# Shaping a nanobody against a bacterial STAS domain-containing protein

A phenylalanine on a target helix, surrounded by aromatic side chains from the binder, was the most distinctive residue of this site. The target was a bacterial STAS domain-containing protein, possibly a single domain of it, and the binder was a nanobody.

Target sequence: MKVYIFGNGNIKFSEFEVLYLKPLQELVFNKGVEFIVCDFRGVDTLIMEYLKSETPNVTVLHIGEQPRYIPDRYRTKVSQWKVIGSFEDDEARDRYAIENCTHFIAKDFNSSPKRKSGTQKNIELCLTLGKEQIE

Starting nanobody: QVQLVETGGGLVQPGGSLRLSCAASGFTFSDSGMGWARQVPGKGLEWVSYIFRNGFALYQDSVKGRFTISRDNAKSTVYLQMNSLKPEDTAVYYCATDSSRSIDDEDNVSWGQGTQVTVSS

All structures and outcomes here were computed from models of the interface, and none was measured. Numbering runs sequentially along each chain and follows no antibody scheme.

At the start, binder Trp47 in the framework and Tyr50, Phe52 and Leu58 in CDR2 gathered around that phenylalanine, target Phe13. Binder Arg53 and Arg101 formed salt bridges with target Glu17 and Glu15, respectively, and binder Asp98 hydrogen-bonded to target Ser14. Each mutant was compared with the reference, meaning the best design up to that point.

## 1. Asn54 to Asp

Changing binder Asn54 to Asp gave a predicted loss. This CDR2 asparagine had only grazed target Glu17, Leu21, Gln25 and Tyr50, yet with aspartate the nanobody could not be placed reliably. A new negative charge near Glu17 may have been unfavorable. The starting design remained the reference.

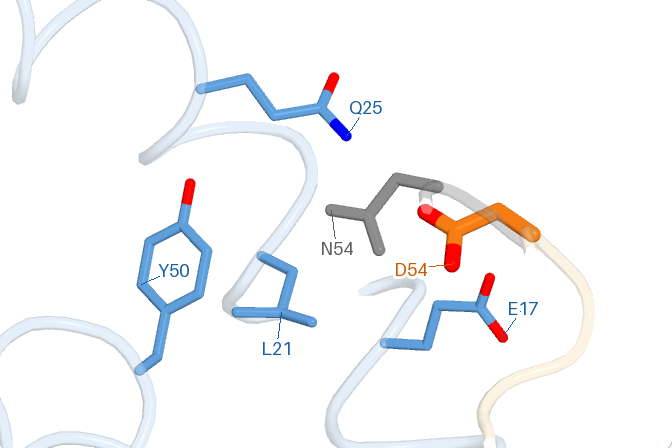
Binder Asn54 (gray) to Asp (orange), with target Glu17, Leu21, Gln25 and Tyr50 in blue. These views use one predicted model apiece and draw its polar contacts as dashes; only those that persist from model to model count as bonds in the text.

## 2. Phe56 to Pro

The substitution of binder Phe56 to Pro was predicted to be harmful and was dropped. The CDR2 ring had rested against target Leu21, Glu49 and Tyr50, whereas the mutant had no dependable binding geometry. Proline removes the aromatic surface and restricts the backbone, and either effect could have mattered.

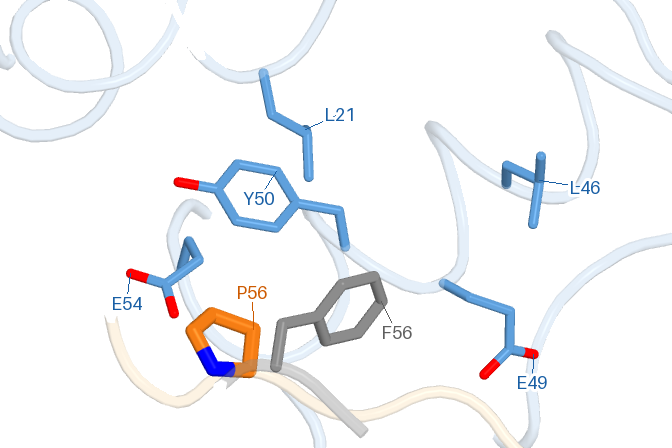
Binder Phe56 to Pro, with target Leu21, Leu46, Glu49, Tyr50 and Glu54.

## 3. Ser99 to Asn

Mutating Ser99 to Asn in CDR3 made the nanobody a poorer predicted binder, so serine stayed. Serine had made no consistent contact with the target, and the mutant's placement was uncertain. The contacts therefore offered no explanation.

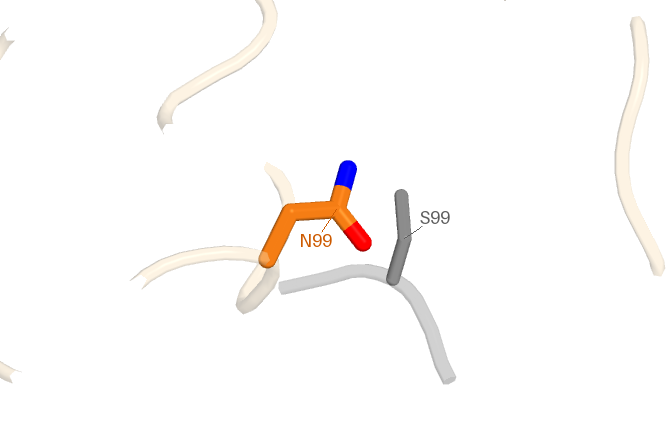
Binder Ser99 to Asn, overlaid on the earlier design's pose, with no target residue near enough to draw.

## 4. Phe56 to Tyr

With Phe56 changed to Tyr, the nanobody was predicted to bind more weakly, and the reference stood. Phenylalanine's contacts with target Leu21, Glu49 and Tyr50 gave way to a complex too uncertain to interpret. Tyrosine adds only a hydroxyl, so the extra length or polarity may have suited this partly nonpolar patch poorly.

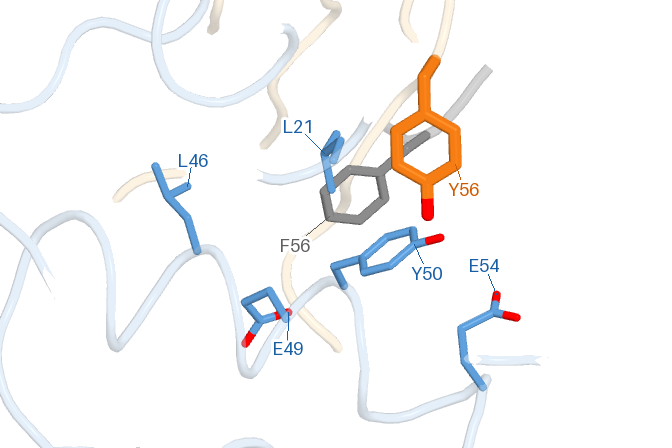
Binder Phe56 to Tyr, beside target Leu21, Leu46, Glu49, Tyr50 and Glu54.

## 5. Tyr50 to Phe

A predicted loss followed the change of the binder's own Tyr50 to Phe, which was not kept. The tyrosine had leaned on target Phe13, and without its hydroxyl no convincing arrangement of the complex emerged. That hydroxyl had shown no hydrogen bond to the target, leaving the cause unclear.

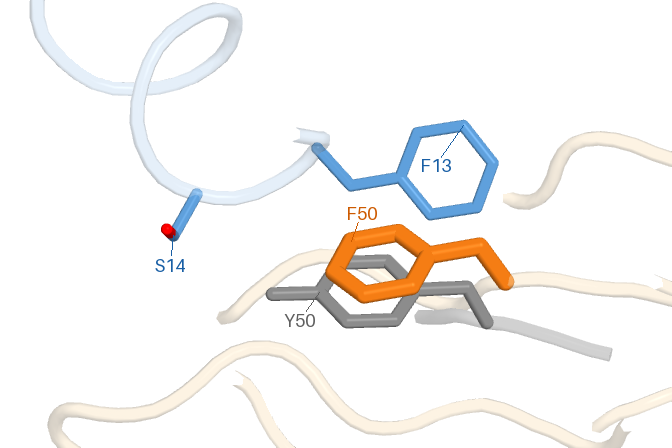
Binder Tyr50 to Phe, with target Phe13 and Ser14.

## 6. Ser99 to Leu

The modelled interface improved when binder Ser99 was changed to Leu. Where serine had lacked a steady partner, leucine lay against target Phe13, and the two residues shared a main-chain hydrogen bond. Binder Arg101 also came into contact with Phe13.

Asparagine, similar in size but polar, had fared poorly here, which suggested that nonpolar cover for the target's ring was the useful feature. The Leu99 mutant became the reference.

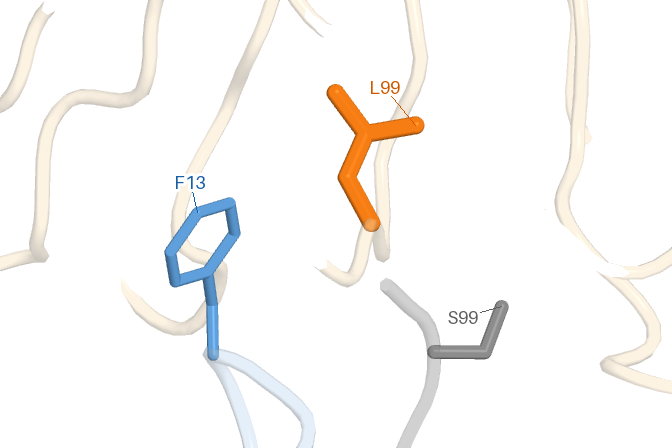
Binder Ser99 to Leu beside target Phe13, with the old binder overlaid on the new pose.

## 7. Ile103 to Val

Shortening binder Ile103 to Val was predicted to be harmless but brought no gain, so isoleucine stayed. Neither side chain at this CDR3 position engaged the target consistently. The main-chain hydrogen bond between binder Leu99 and target Phe13 disappeared without evident cost, hinting that leucine's benefit did not rest on that bond alone.

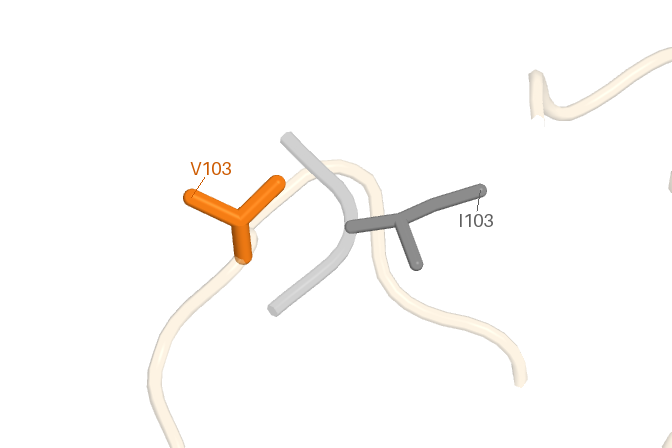
Binder Ile103 to Val, with no target residue close enough to show.

## 8. Arg101 to Val

The change of binder Arg101 to Val produced a predicted gain and was carried forward alongside Leu99. In the reference, this CDR3 arginine touched target Phe13, and valine did the same, so the contacts alone did not explain the difference. A compact, branched side chain may have covered the ring without the cost of holding a long, charged one in place. The starting design's salt bridge to target Glu15 was evidently dispensable.

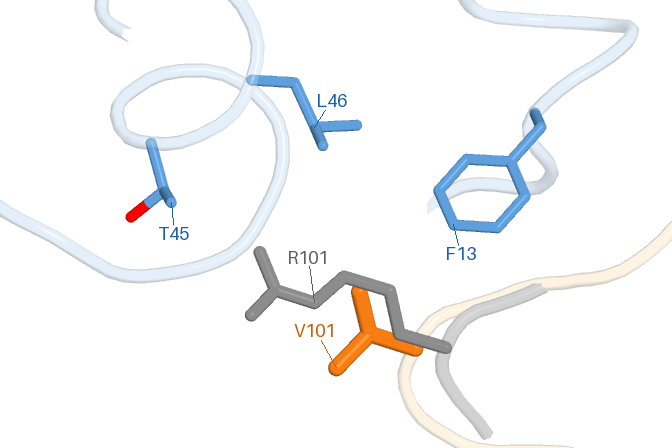
Binder Arg101 to Val, with target Phe13, Thr45 and Leu46.

## 9. Phe52 to Val

Changing binder Phe52 to Val caused a large predicted loss, and the substitution was discarded. The CDR2 phenylalanine had spanned target Phe13, Phe16, Glu17 and Leu21, while valine reached only Glu17. The short side chain probably left the hydrophobic face of this helical stretch uncovered. Being nonpolar was not enough at this position.

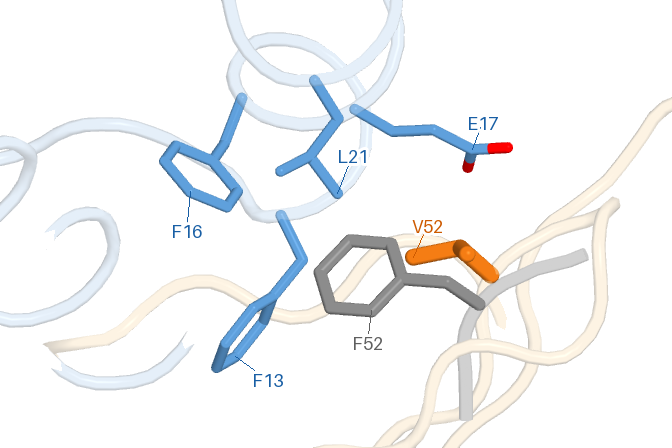
Binder Phe52 to Val, facing target Phe13, Phe16, Glu17 and Leu21.

## 10. Val109 to Thr

With Val109 changed to Thr, the nanobody was predicted to bind more tightly. Neither residue, late in CDR3, had a lasting contact with the target, and binder Leu58 lost touch with target Leu46, so the contacts did not account for the gain. Threonine keeps valine's branched shape while exchanging a methyl for a hydroxyl, which might have influenced the loop indirectly. Thr109 joined Leu99 and Val101 in the reference.

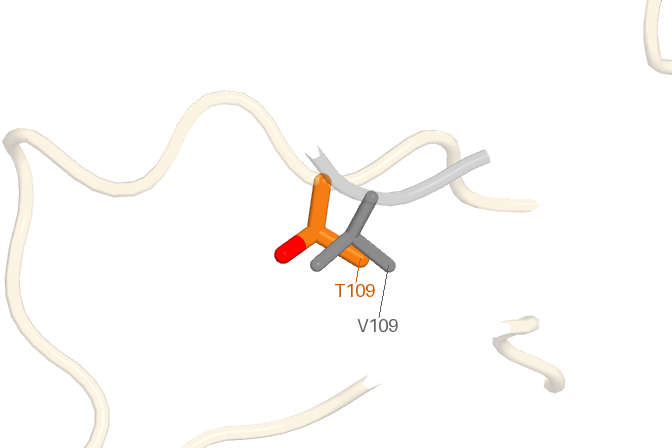
Binder Val109 to Thr, with no target residue within drawing range.

## 11. Asp98 to Leu

The modelled interface deteriorated sharply on changing binder Asp98 to Leu, and aspartate was retained. It had sat against target Lys12 and Ser14, hydrogen-bonding to both the backbone and the side chain of Ser14. Leucine, whose side chain cannot form such bonds, merely brushed that serine.

Further along CDR3, the backbones of binder Val101 and Ser102 lost the hydrogen bonds to target Asn10 that they made in the reference. Asp98 thus seemed to anchor the loop, and renewed contact between binder Leu58 and target Leu46 did not compensate.

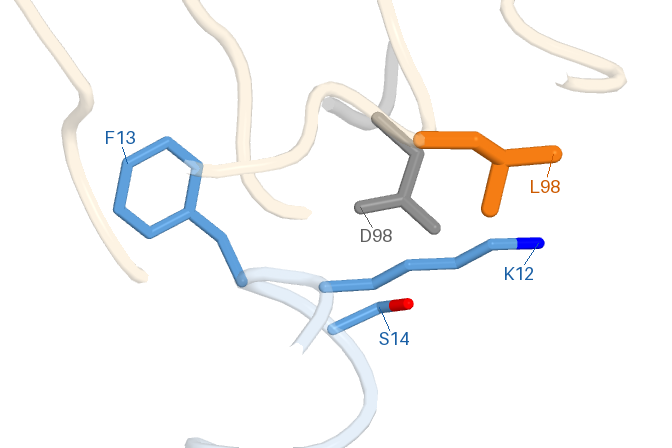
Binder Asp98 to Leu, with target Lys12, Phe13 and Ser14.

## 12. Phe56 to Trp

Enlarging Phe56 to Trp gave a poorer predicted binder, leaving the reference unchanged. Tryptophan kept the contacts with target Leu21, Glu49 and Tyr50 and also reached Phe16. However, binder Lys64 lost its hydrogen bond to target Tyr69 and came near the like charge of target Lys52. Binder Asp98 no longer fitted closely against target Ser14, and binder Val101 lost its backbone bond to target Asn10.

The larger ring may have gained local contact at the expense of fit elsewhere. With proline and tyrosine also unfavorable, phenylalanine appeared to offer the most suitable shape and polarity of those tried.

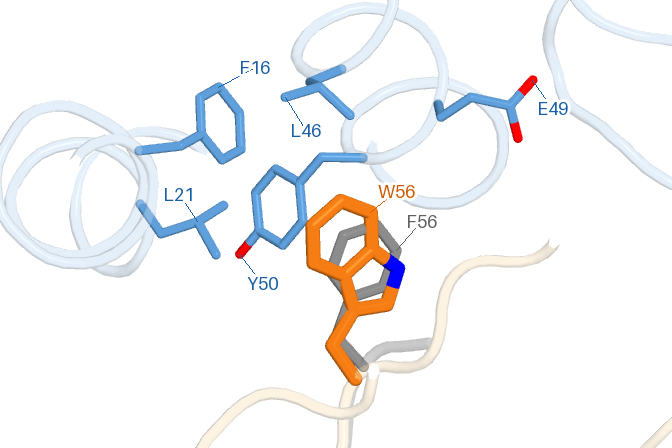
Binder Phe56 to Trp, among target Phe16, Leu21, Leu46, Glu49 and Tyr50.

## 13. Ser102 to Leu

The substitution of binder Ser102 to Leu was predicted to be harmful and was set aside. Serine's backbone had hydrogen-bonded to target Asn10, whereas leucine only skimmed target Arg41. The neighboring binder Val101 also lost its main-chain bonds to target Asn10 and Ile11. A side chain can disturb bonds that it does not itself make, and here the added bulk plausibly displaced this stretch of CDR3.

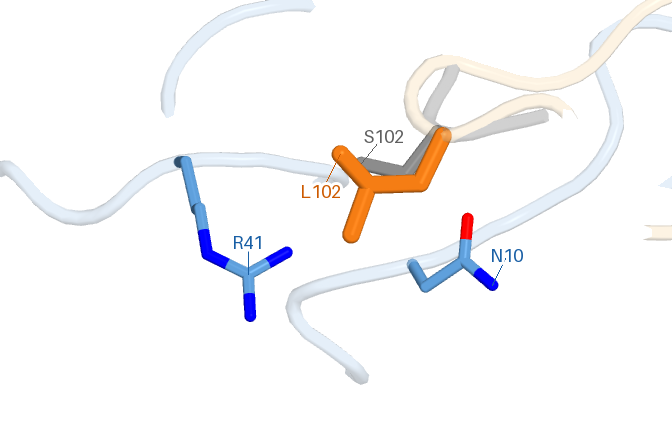
Binder Ser102 to Leu, with target Asn10 and Arg41.

## 14. Leu99 to Asp

With Leu99 changed to Asp, the nanobody was predicted to bind far more weakly, so leucine stayed. The binder shifted on the target, and position 99 gave up both its packing and its main-chain bond with target Phe13. The new aspartate instead met target Lys12 and Ser14, taking over the hydrogen bonds to Ser14 that binder Asp98 lost. Binder Leu58 regained target Leu46.

The new polar bonds thus only replaced existing ones, while nonpolar contact with Phe13 was sacrificed. This fitted the preference for leucine over both serine and asparagine at this position.

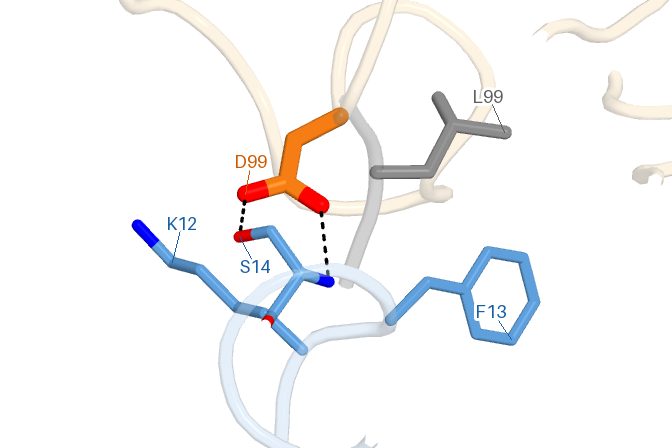
Binder Leu99 to Asp, near target Lys12, Phe13 and Ser14.

## 15. Phe52 to Met

A large predicted loss accompanied the change of binder Phe52 to Met, which was not adopted. Methionine still reached target Phe16, Glu17 and Leu21 but missed Phe13. In CDR3, binder Asp98 lost its packing on target Ser14 and its bond to that residue's backbone, and binder Val101 lost its bond to target Asn10.

Valine and methionine had both given up Phe13, and both fared much worse than the reference. A broad, rigid ring was probably needed to engage Phe13 and the rest of the helical surface together.

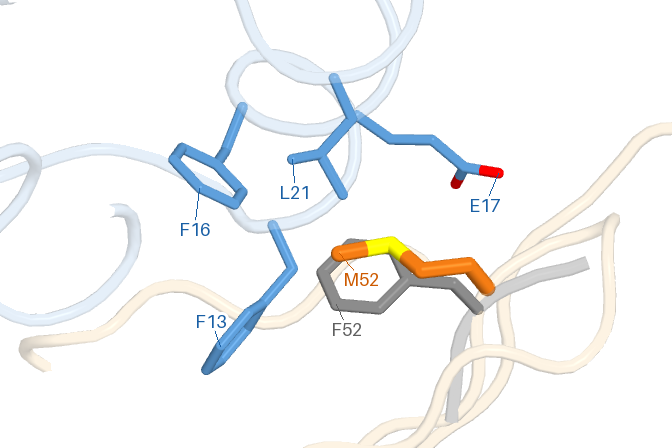
Binder Phe52 to Met, with target Phe13, Phe16, Glu17 and Leu21.

## 16. Asp98 to Gln

Mutating Asp98 to Gln yielded a much poorer predicted binder, and the reference held. Glutamine lost the hydrogen bonds to target Ser14 and made only glancing contact with target Lys12. As with leucine here, binder Val101 and Ser102 lost their bonds to target Asn10, while binder Leu58 recovered target Leu46.

Glutamine can form hydrogen bonds, so polarity alone did not suffice. The site seemed to favor aspartate's combination of short reach and negative charge.

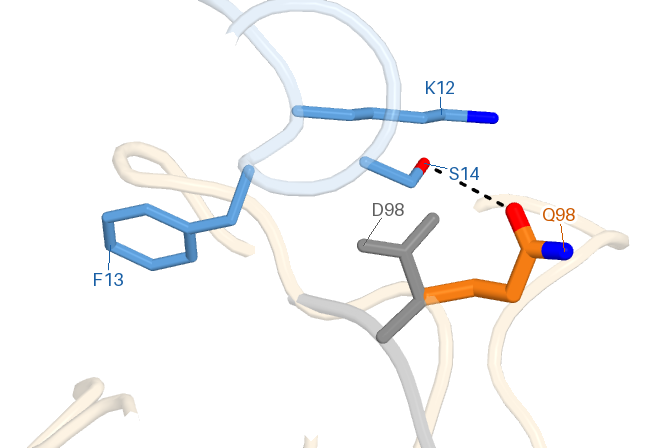
Binder Asp98 to Gln, beside target Lys12, Phe13 and Ser14.

## The final design and the target's preferences

The best design combined Ser99 to Leu, Arg101 to Val and Val109 to Thr, all in CDR3. It was a far better predicted binder than the starting nanobody, and its interface was modelled with confidence.

Final nanobody: QVQLVETGGGLVQPGGSLRLSCAASGFTFSDSGMGWARQVPGKGLEWVSYIFRNGFALYQDSVKGRFTISRDNAKSTVYLQMNSLKPEDTAVYYCATDLSVSIDDEDNTSWGQGTQVTVSS

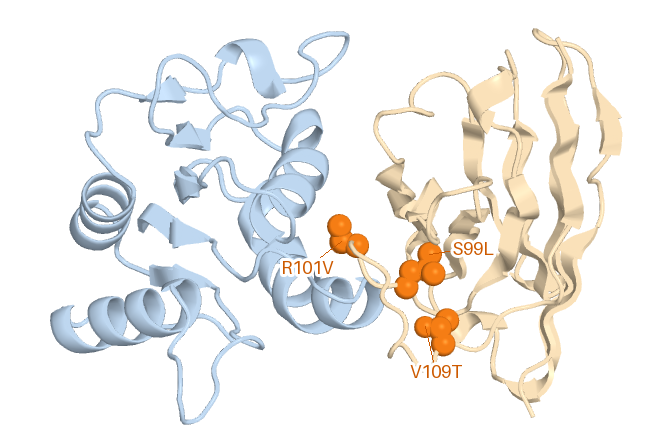
The whole final complex, with the target pale blue, the binder pale orange and the side chains that differ from the start as orange spheres.

The predictions favored a nonpolar enclosure for target Phe13, built from binder Trp47, Tyr50, Phe52, Leu58, Leu99 and Val101. Among the binder residues tried, they preferred tyrosine at 50, phenylalanine at 52 and aliphatic side chains at 99 and 101. Phenylalanine was also favored at binder position 56, against target Leu21, Glu49 and Tyr50.

Around this core, they favored binder Asp98 bonded to target Ser14, and a small serine at binder position 102, where the CDR3 backbone ran along target Asn10 and Ile11. Threonine at binder position 109 helped for reasons the contacts did not reveal. Salt bridges from binder Arg53 to target Glu17 and from binder Lys64 to target Glu49 completed the final model, although neither binder position was varied.

The changes to avoid in the binder, according to the predictions, were removing the ring at 52, altering the rings at 50 and 56, placing aspartate at 54, replacing Asp98, putting a polar residue at 99 and adding bulk at 102.